# Side-chain swaps in a nanobody against a flavodoxin domain-containing protein

Target, a bacterial flavodoxin domain-containing protein: MKGAIFFSGKYGSTEQYANWIGEATGLPVFSINNPNADPSEFDYLILGSSIIYFKLSIRKWAEVNLSKLNGRSKILFSVSGAGPSDKLERWVAKSFPTVLLSQMDHVALAGRLDHSKVNWLIKLSLWIGSLFNPDPLASKEERYGFDHVDKDSIKPIIERIGQLMHDVVPVKN

Starting nanobody, numbered sequentially along the chain: QVQLQESGGGLVQAGGSLRLSCAVSGITVSRRAMYWYRQAPGKQRELVAIIKSSGSTVYADSAKGRFTISRDNTKNTVYLQMDNLKPEDTAVYYCNAVYKDGEYWGQGTQVTVSS

Modelled complex:
Amino acid sequence: MKGAIFFSGKYGSTEQYANWIGEATGLPVFSINNPNADPSEFDYLILGSSIIYFKLSIRKWAEVNLSKLNGRSKILFSVSGAGPSDKLERWVAKSFPTVLLSQMDHVALAGRLDHSKVNWLIKLSLWIGSLFNPDPLASKEERYGFDHVDKDSIKPIIERIGQLMHDVVPVKN
Amino acid sequence: QVQLQESGGGLVQAGGSLRLSCAVSGITVSRRAMYWYRQAPGKQRELVAIIKSSGSTVYADSAKGRFTISRDNTKNTVYLQMDNLKPEDTAVYYCNAVYKDGEYWGQGTQVTVSS
């Protein structure tokens, strides 16, 4: 079976996770902005999306390309500053047509994408504010929130890709 | 050539159980979502259950707690275990898969629940 990774975003945690998955699996990695990459050529898909202000950045591309994605097993990984939450799962469930959701397995990842998408003036303001915040945890997050990226969090994704690649492995009966 | 064939339907009294089977050829059931639908006379076809490639399951509200979708990857077969059946469960039950742009349906199996 032929698989590929398609991701939305640039200079961020989503691309970093996509590249790590590609290195571990040997799958080709494409930005959704690559005009030469056609998801319909693949049998299963790994979709990577940033979450910025409660929006999945890949959502519109998936809707436009519905016919090219339909009927292919999909693993969606989402990248947000906070990572996994019940609220995030509900937003993902609302973000796609029902047909795509039924073919999609979601894994929530933590990242530092908020830093790559947030206006640099806002970042500077938060950094300056952290210097005067008496709460050491809040101050640290305001200055160093990008530490939430974790390569080990892709292990469930790698495992599932391995199952899709080796679906013809005989089961002895 | 993708083929889906349902079996296991029949007549059963209310409160009874049936197990439907969907034998699949031409595609692998573990590589994609597999669906059970049903259609009662004069009604629209409605979703009953989904089993995703990961093994995760989703149920319609009418099926929750009574029906269980499962699969046997070695037999390439999907099942619908139906317990505590009610007269309103009377319908033709269909197995369904989507593979690339193709949508595939079985011929259906009749389930009739008498009161």

All structures and outcomes here are computed predictions, with nothing measured at the bench.

## 1. Arginine in place of Ile50

Ile50, in the binder's CDR2, only grazes target Ser102. Versus the parent, here the starting nanobody, the arginine design is probably a much weaker binder. It has no reliable docked pose, perhaps because a long, charged side chain fits poorly beside Ser102.

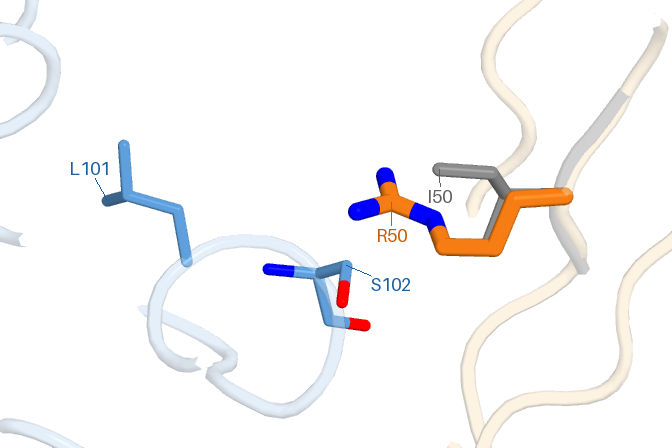
Arginine (orange) in place of Ile50 (gray), overlaid on the parent's pose, with target Leu101 and Ser102 (blue). In every panel, a dashed line is a polar contact in that particular model; some don't hold up in repeat predictions, and the text doesn't count them.

## 2. Leucine in place of Tyr99

Tyr99, in CDR3, lightly brushes target Gly71. The swap gives a predicted affinity gain, and this design becomes the parent. Leucine also just brushes Gly71, while binder Arg31 and Val98 lose their packing against target Met1 and Gly71, respectively. These contacts do not explain the gain.

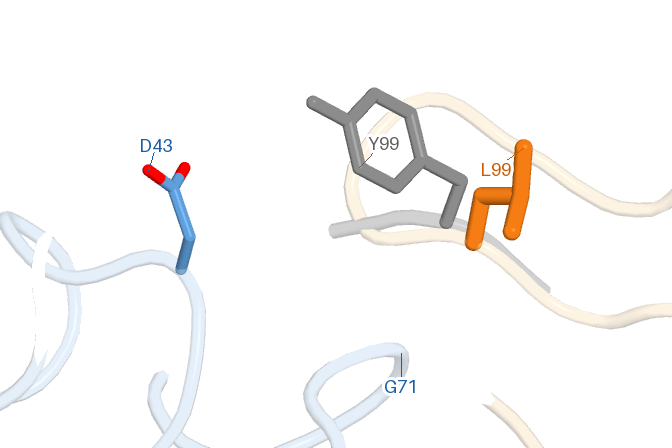
Leucine in place of Tyr99, with target Asp43 and Gly71.

## 3. Threonine in place of Ser54

Ser54, in CDR2, sits against target Asp105 and hydrogen-bonds to it through both backbone and side chain. With threonine, the modelled interaction is greatly weakened, and no dependable pose emerges. The hydroxyl is retained, so the added methyl probably crowds a snug site.

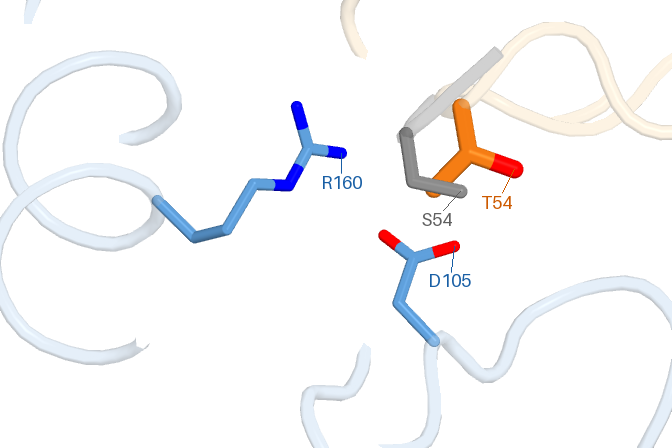
Threonine in place of Ser54, with target Asp105 and Arg160.

## 4. Glycine in place of Ile50

In the current parent, Ile50 rests against target Ser102. The glycine design is probably the weaker binder by far. It cannot be placed on the target with confidence; removing the side chain may leave a gap and loosen the start of CDR2.

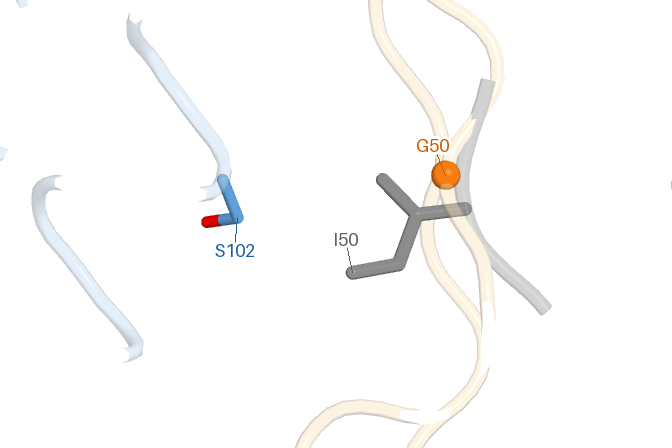
Glycine in place of Ile50, with target Ser102.

## 5. Asparagine in place of Arg31

Arg31, in CDR1, lies against target Asp167 in a salt bridge, and its backbone hydrogen-bonds to target Ser73. The swap brings a predicted gain in affinity and is carried forward.

Asn31 keeps the Ser73 bond, hydrogen-bonds to Asp167, and packs against both Asp167 and target Leu164. Binder Thr28 gains a hydrogen bond to Asp167, and binder Leu99 and Asp101 now meet target Pro170 and Lys172, respectively. The shorter side chain may let the target's C-terminal stretch settle closer, outweighing the lost salt bridge.

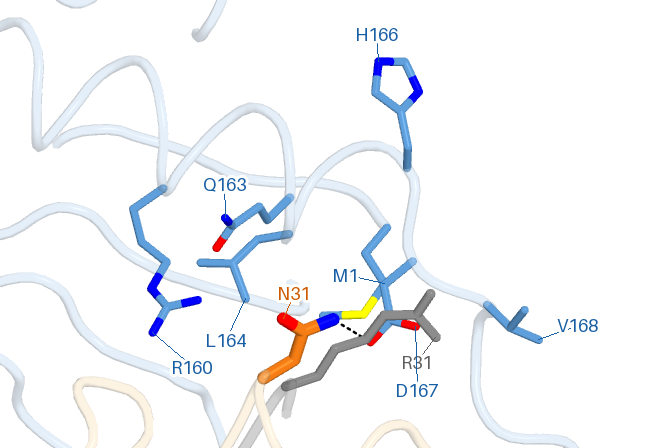
Asparagine in place of Arg31, with target residues including Leu164 and Asp167.

## 6. Serine in place of Asn31, proline in place of Ser54

Asn31 contacts target Ser73, Leu164 and Asp167, while Ser54 hydrogen-bonds to target Asp105. In this design the computed interaction is sharply weakened. Ser31 keeps the hydrogen bonds but loses asparagine's packing. Pro54 still touches Asp105 but has neither a hydroxyl nor a backbone NH to bond with it. Either loss could be responsible.

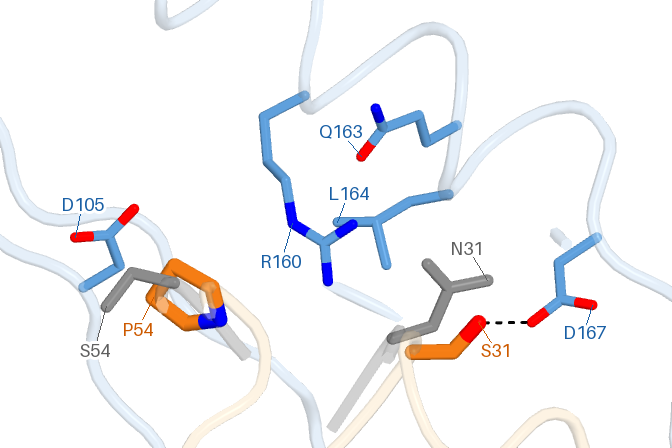
Serine in place of Asn31 and proline in place of Ser54, with target residues including Asp105, Leu164 and Asp167.

## 7. Glutamine in place of Ile50

Ile50 offers a branched, nonpolar surface to target Ser102. Compared with the parent, the glutamine design is expected to bind far more weakly, and its pose is uncertain. Taken with arginine and glycine, this suggests that the position needs compact hydrophobic bulk.

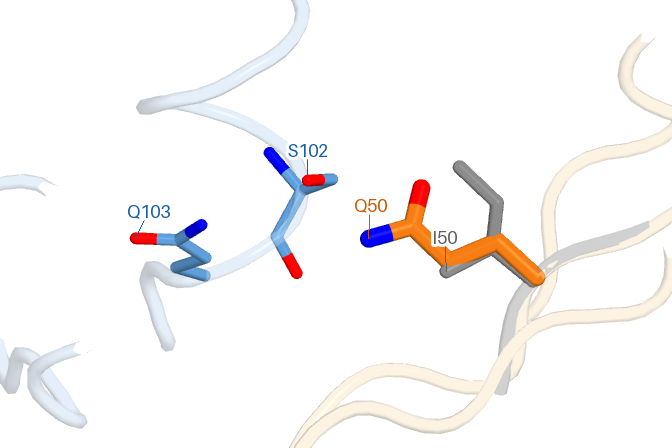
Glutamine in place of Ile50, overlaid on the parent's pose, with target Ser102 and Gln103.

## 8. Asparagine in place of Ser53, glutamine in place of Lys100

Ser53, in CDR2, hydrogen-bonds to target Arg160. Lys100, in CDR3, forms a salt bridge with target Asp43, pairs backbones with target Gly71 and leans on target Arg72. Together the swaps give a large predicted affinity loss, with no trustworthy pose. Neutral glutamine cannot keep the salt bridge, a plausible cause, although Asn53 may also contribute.

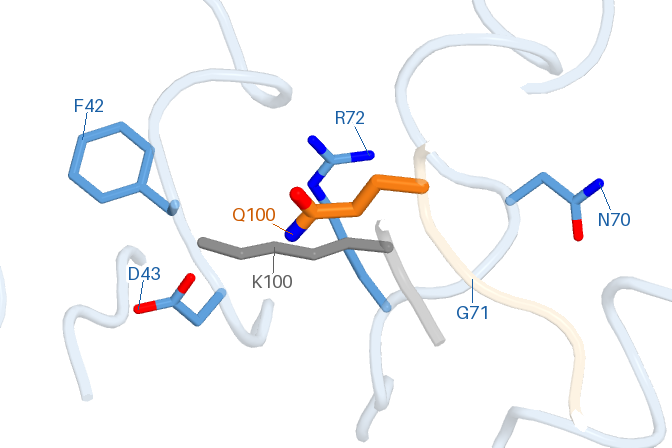
Glutamine in place of Lys100, with target residues including Asp43, Gly71 and Arg72.

## 9. Glutamate in place of Arg32

Arg32, in CDR1, forms a salt bridge with target Asp167 in this parent. With glutamate, the predicted interaction is much weakened. No convincing complex results, possibly because the two carboxylates repel each other.

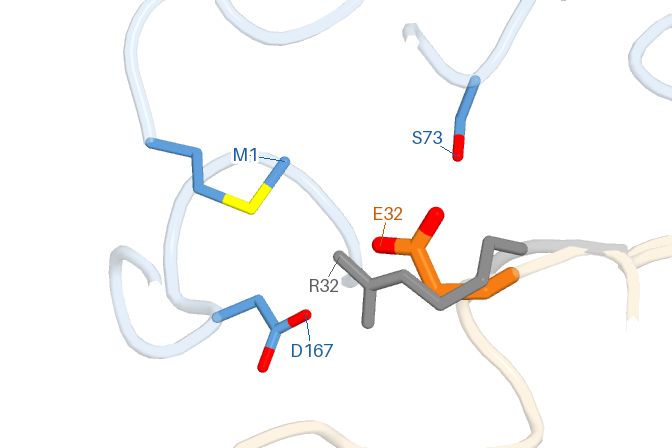
Glutamate in place of Arg32, overlaid on the parent's pose, with target Met1, Ser73 and Asp167.

## 10. Aspartate in place of Glu103

Binder Glu103, in CDR3, makes no lasting contact with the target. Versus the parent, the aspartate design is probably the stronger binder, and it becomes the new parent. Asp103 carries the same charge on a shorter side chain and likewise has no steady partner on the target, so the contacts leave the gain unexplained.

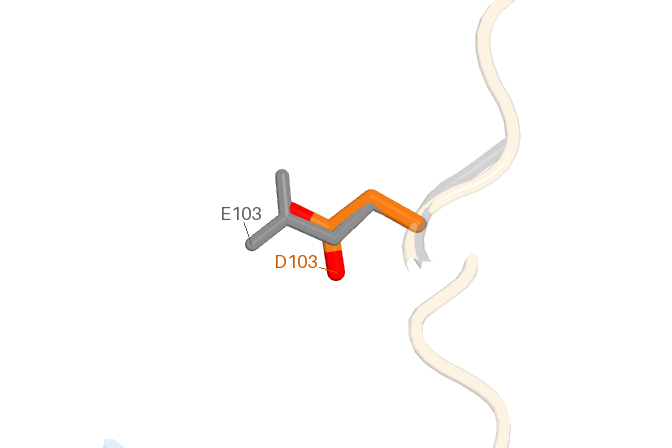
Aspartate in place of Glu103, with no target residue near enough to draw.

## 11. Tyrosine in place of Leu99

Leu99 now packs against target Pro170, and this swap restores the starting residue. The result is a large predicted loss of affinity. Tyr99 gives up Pro170 and only skims target Gly71. Added packing by binder Thr28, Val98 and Lys100 does not compensate. Leucine may fit the proline ring better, though it was already favored in design 2, before that contact appeared.

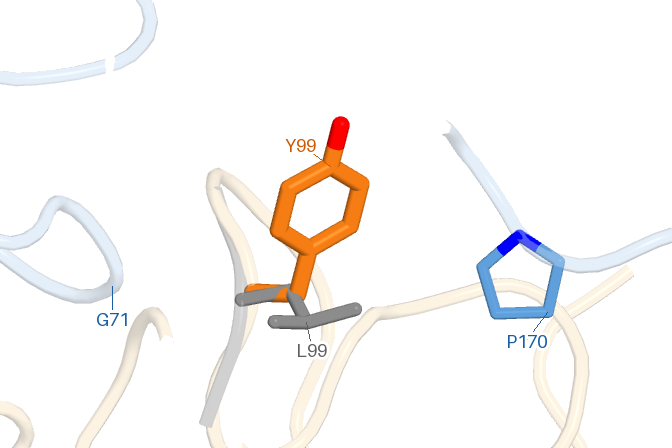
Tyrosine in place of Leu99, with target Gly71 and Pro170.

## 12. Serine in place of Asn31, asparagine in place of Arg32

Both parent residues engage target Asp167, and Asn31 also reaches target Ser73 and Leu164. In this design the modelled interaction is greatly weakened. Ser31 again retains the hydrogen bonds without the packing, while Asn32 loses the salt bridge and scarcely reaches Ser73. A looser hold around Asp167 is the likely reason, despite new packing there by binder Thr28, but neither swap is isolated.

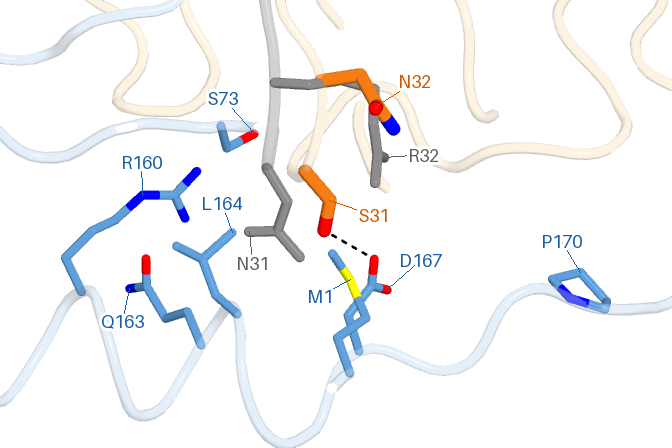
Serine in place of Asn31 and asparagine in place of Arg32, with target residues including Ser73, Leu164 and Asp167.

## 13. Leucine in place of Arg32

Arg32 pairs its positive charge with target Asp167. Against the parent, the leucine design is predicted to be a far weaker binder, and it finds no reliable pose. Designs with acidic, neutral polar and hydrophobic residues here all fall behind, which points to a need for the positive charge.

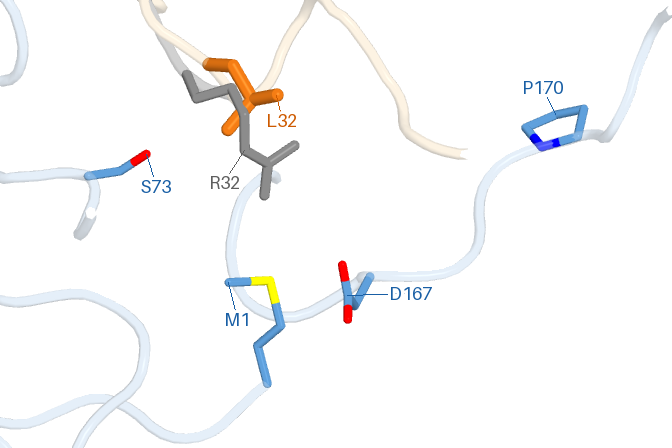
Leucine in place of Arg32, with target Met1, Ser73, Asp167 and Pro170.

## 14. Valine in place of Ser53, isoleucine in place of Val58

In this parent, Ser53 only grazes target Asp105, and Val58, also in CDR2, has no steady target contact. The pair yields a predicted affinity gain, and both swaps are kept.

Val53 packs against target Arg160 and Leu164, and its backbone hydrogen-bonds to Asp105. Binder Ser30 gains a backbone hydrogen bond to target Gln163, and binder Lys52 now rests against Asp105. Valine plausibly suits the nonpolar surface that leucine and the arginine stem present on the target helix. Ile58 makes no lasting contact, but an indirect contribution cannot be excluded.

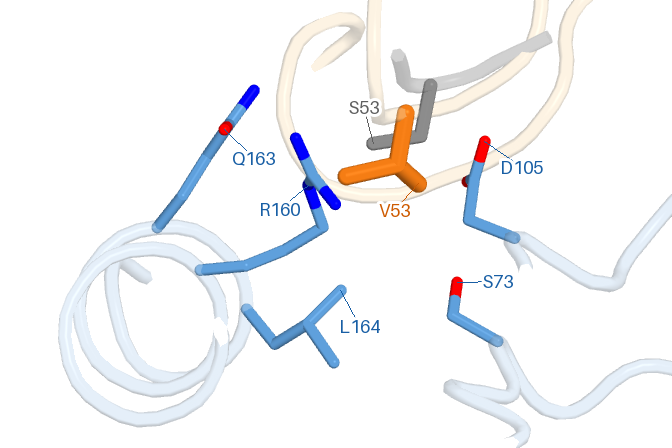
Valine in place of Ser53, with target residues including Asp105, Arg160 and Leu164.

## 15. Serine in place of Val53, glycine in place of Lys100

Val53 touches target Asp105, Arg160 and Leu164, while Lys100 holds target Asp43, Gly71 and Arg72. With both replaced, the computed interaction is severely weakened.

The pose shifts, and Ser53 trades valine's contacts for a hydrogen bond to Arg160. Gly100 keeps only the backbone bond to Gly71. Binder Ser30 and Asn31 also gain hydrogen bonds to Arg160, but these apparently cannot replace the packing and salt bridge lost across the two sites.

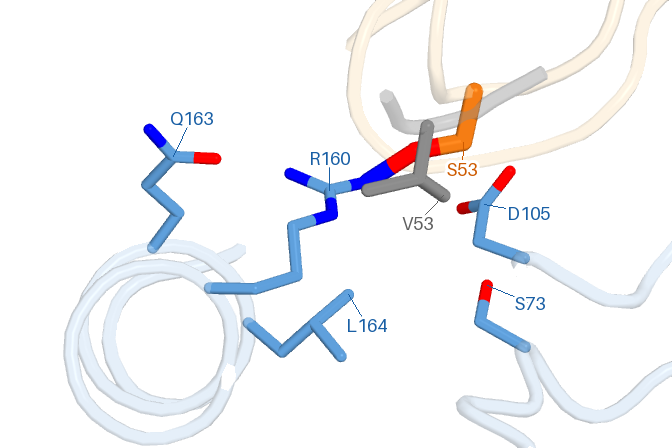
Serine in place of Val53, with target residues including Asp105, Arg160 and Leu164.

## 16. Asparagine in place of Lys52, tyrosine in place of Val53

Lys52 hydrogen-bonds to the backbone of target Leu101 and Met104 and lies along target Ser102 and Asp105. Val53 bonds to Asp105 and sits against target Arg160 and Leu164. The swaps give a predicted affinity loss, though a milder one than the earlier losses.

Asn52 keeps the Met104 bond but no longer reaches Leu101. Tyr53 spreads over target Ser73, Lys74, Asp105 and Leu164 and bonds to the Lys74 backbone, yet binder Ser54 loses its hydrogen bonds to Asp105. The shorter reach at 52, the bulky ring at 53, or both may unseat CDR2.

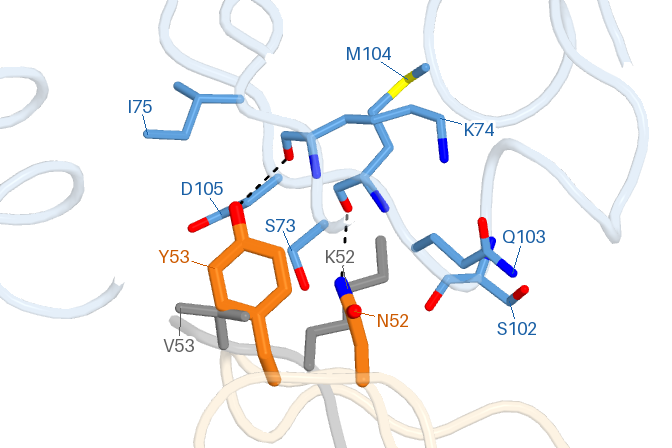
Asparagine in place of Lys52 and tyrosine in place of Val53, with target residues including Lys74, Ser102, Met104 and Asp105.

## The best design and what the target favors

Design 14 is the best overall and is predicted to bind far better than the start. It carries Asn31, Val53, Ile58, Leu99 and Asp103.

Final sequence: QVQLQESGGGLVQAGGSLRLSCAVSGITVSNRAMYWYRQAPGKQRELVAIIKVSGSTIYADSAKGRFTISRDNTKNTVYLQMDNLKPEDTAVYYCNAVLKDGDYWGQGTQVTVSS

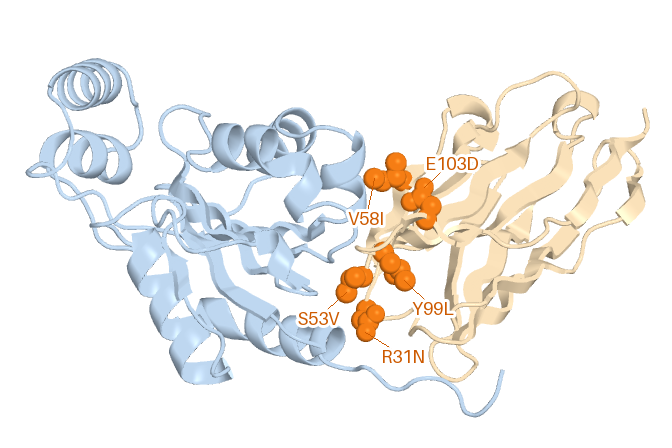
The final complex, with the target pale blue, the binder pale orange and side chains that differ from the start as orange spheres.

The predictions favor a closely fitted CDR2 along target Leu101 to Asp105. This means hydrophobic isoleucine at binder position 50, a long lysine at 52 to reach the target backbone, and a small serine at 54 to hydrogen-bond with Asp105. At 53, compact valine appears to suit target Arg160 and Leu164. Positions 52 and 53 changed only in paired swaps, so those preferences are less certain.

In CDR1, the predictions favor asparagine at 31, which combines hydrogen bonding with packing against target Leu164, and positively charged arginine at 32. Both engage target Asp167 in earlier parents, although the final model lacks those contacts and has Asn31 bonding to the backbone of target His166. In CDR3, leucine is preferred to tyrosine at 99 and aspartate to glutamate at 103, and paired swaps support lysine at 100 opposite target Asp43.

The changes to avoid, by these predictions, are polar side chains or glycine at 50, threonine and probably proline at 54, and loss of positive charge at 32 and probably 100.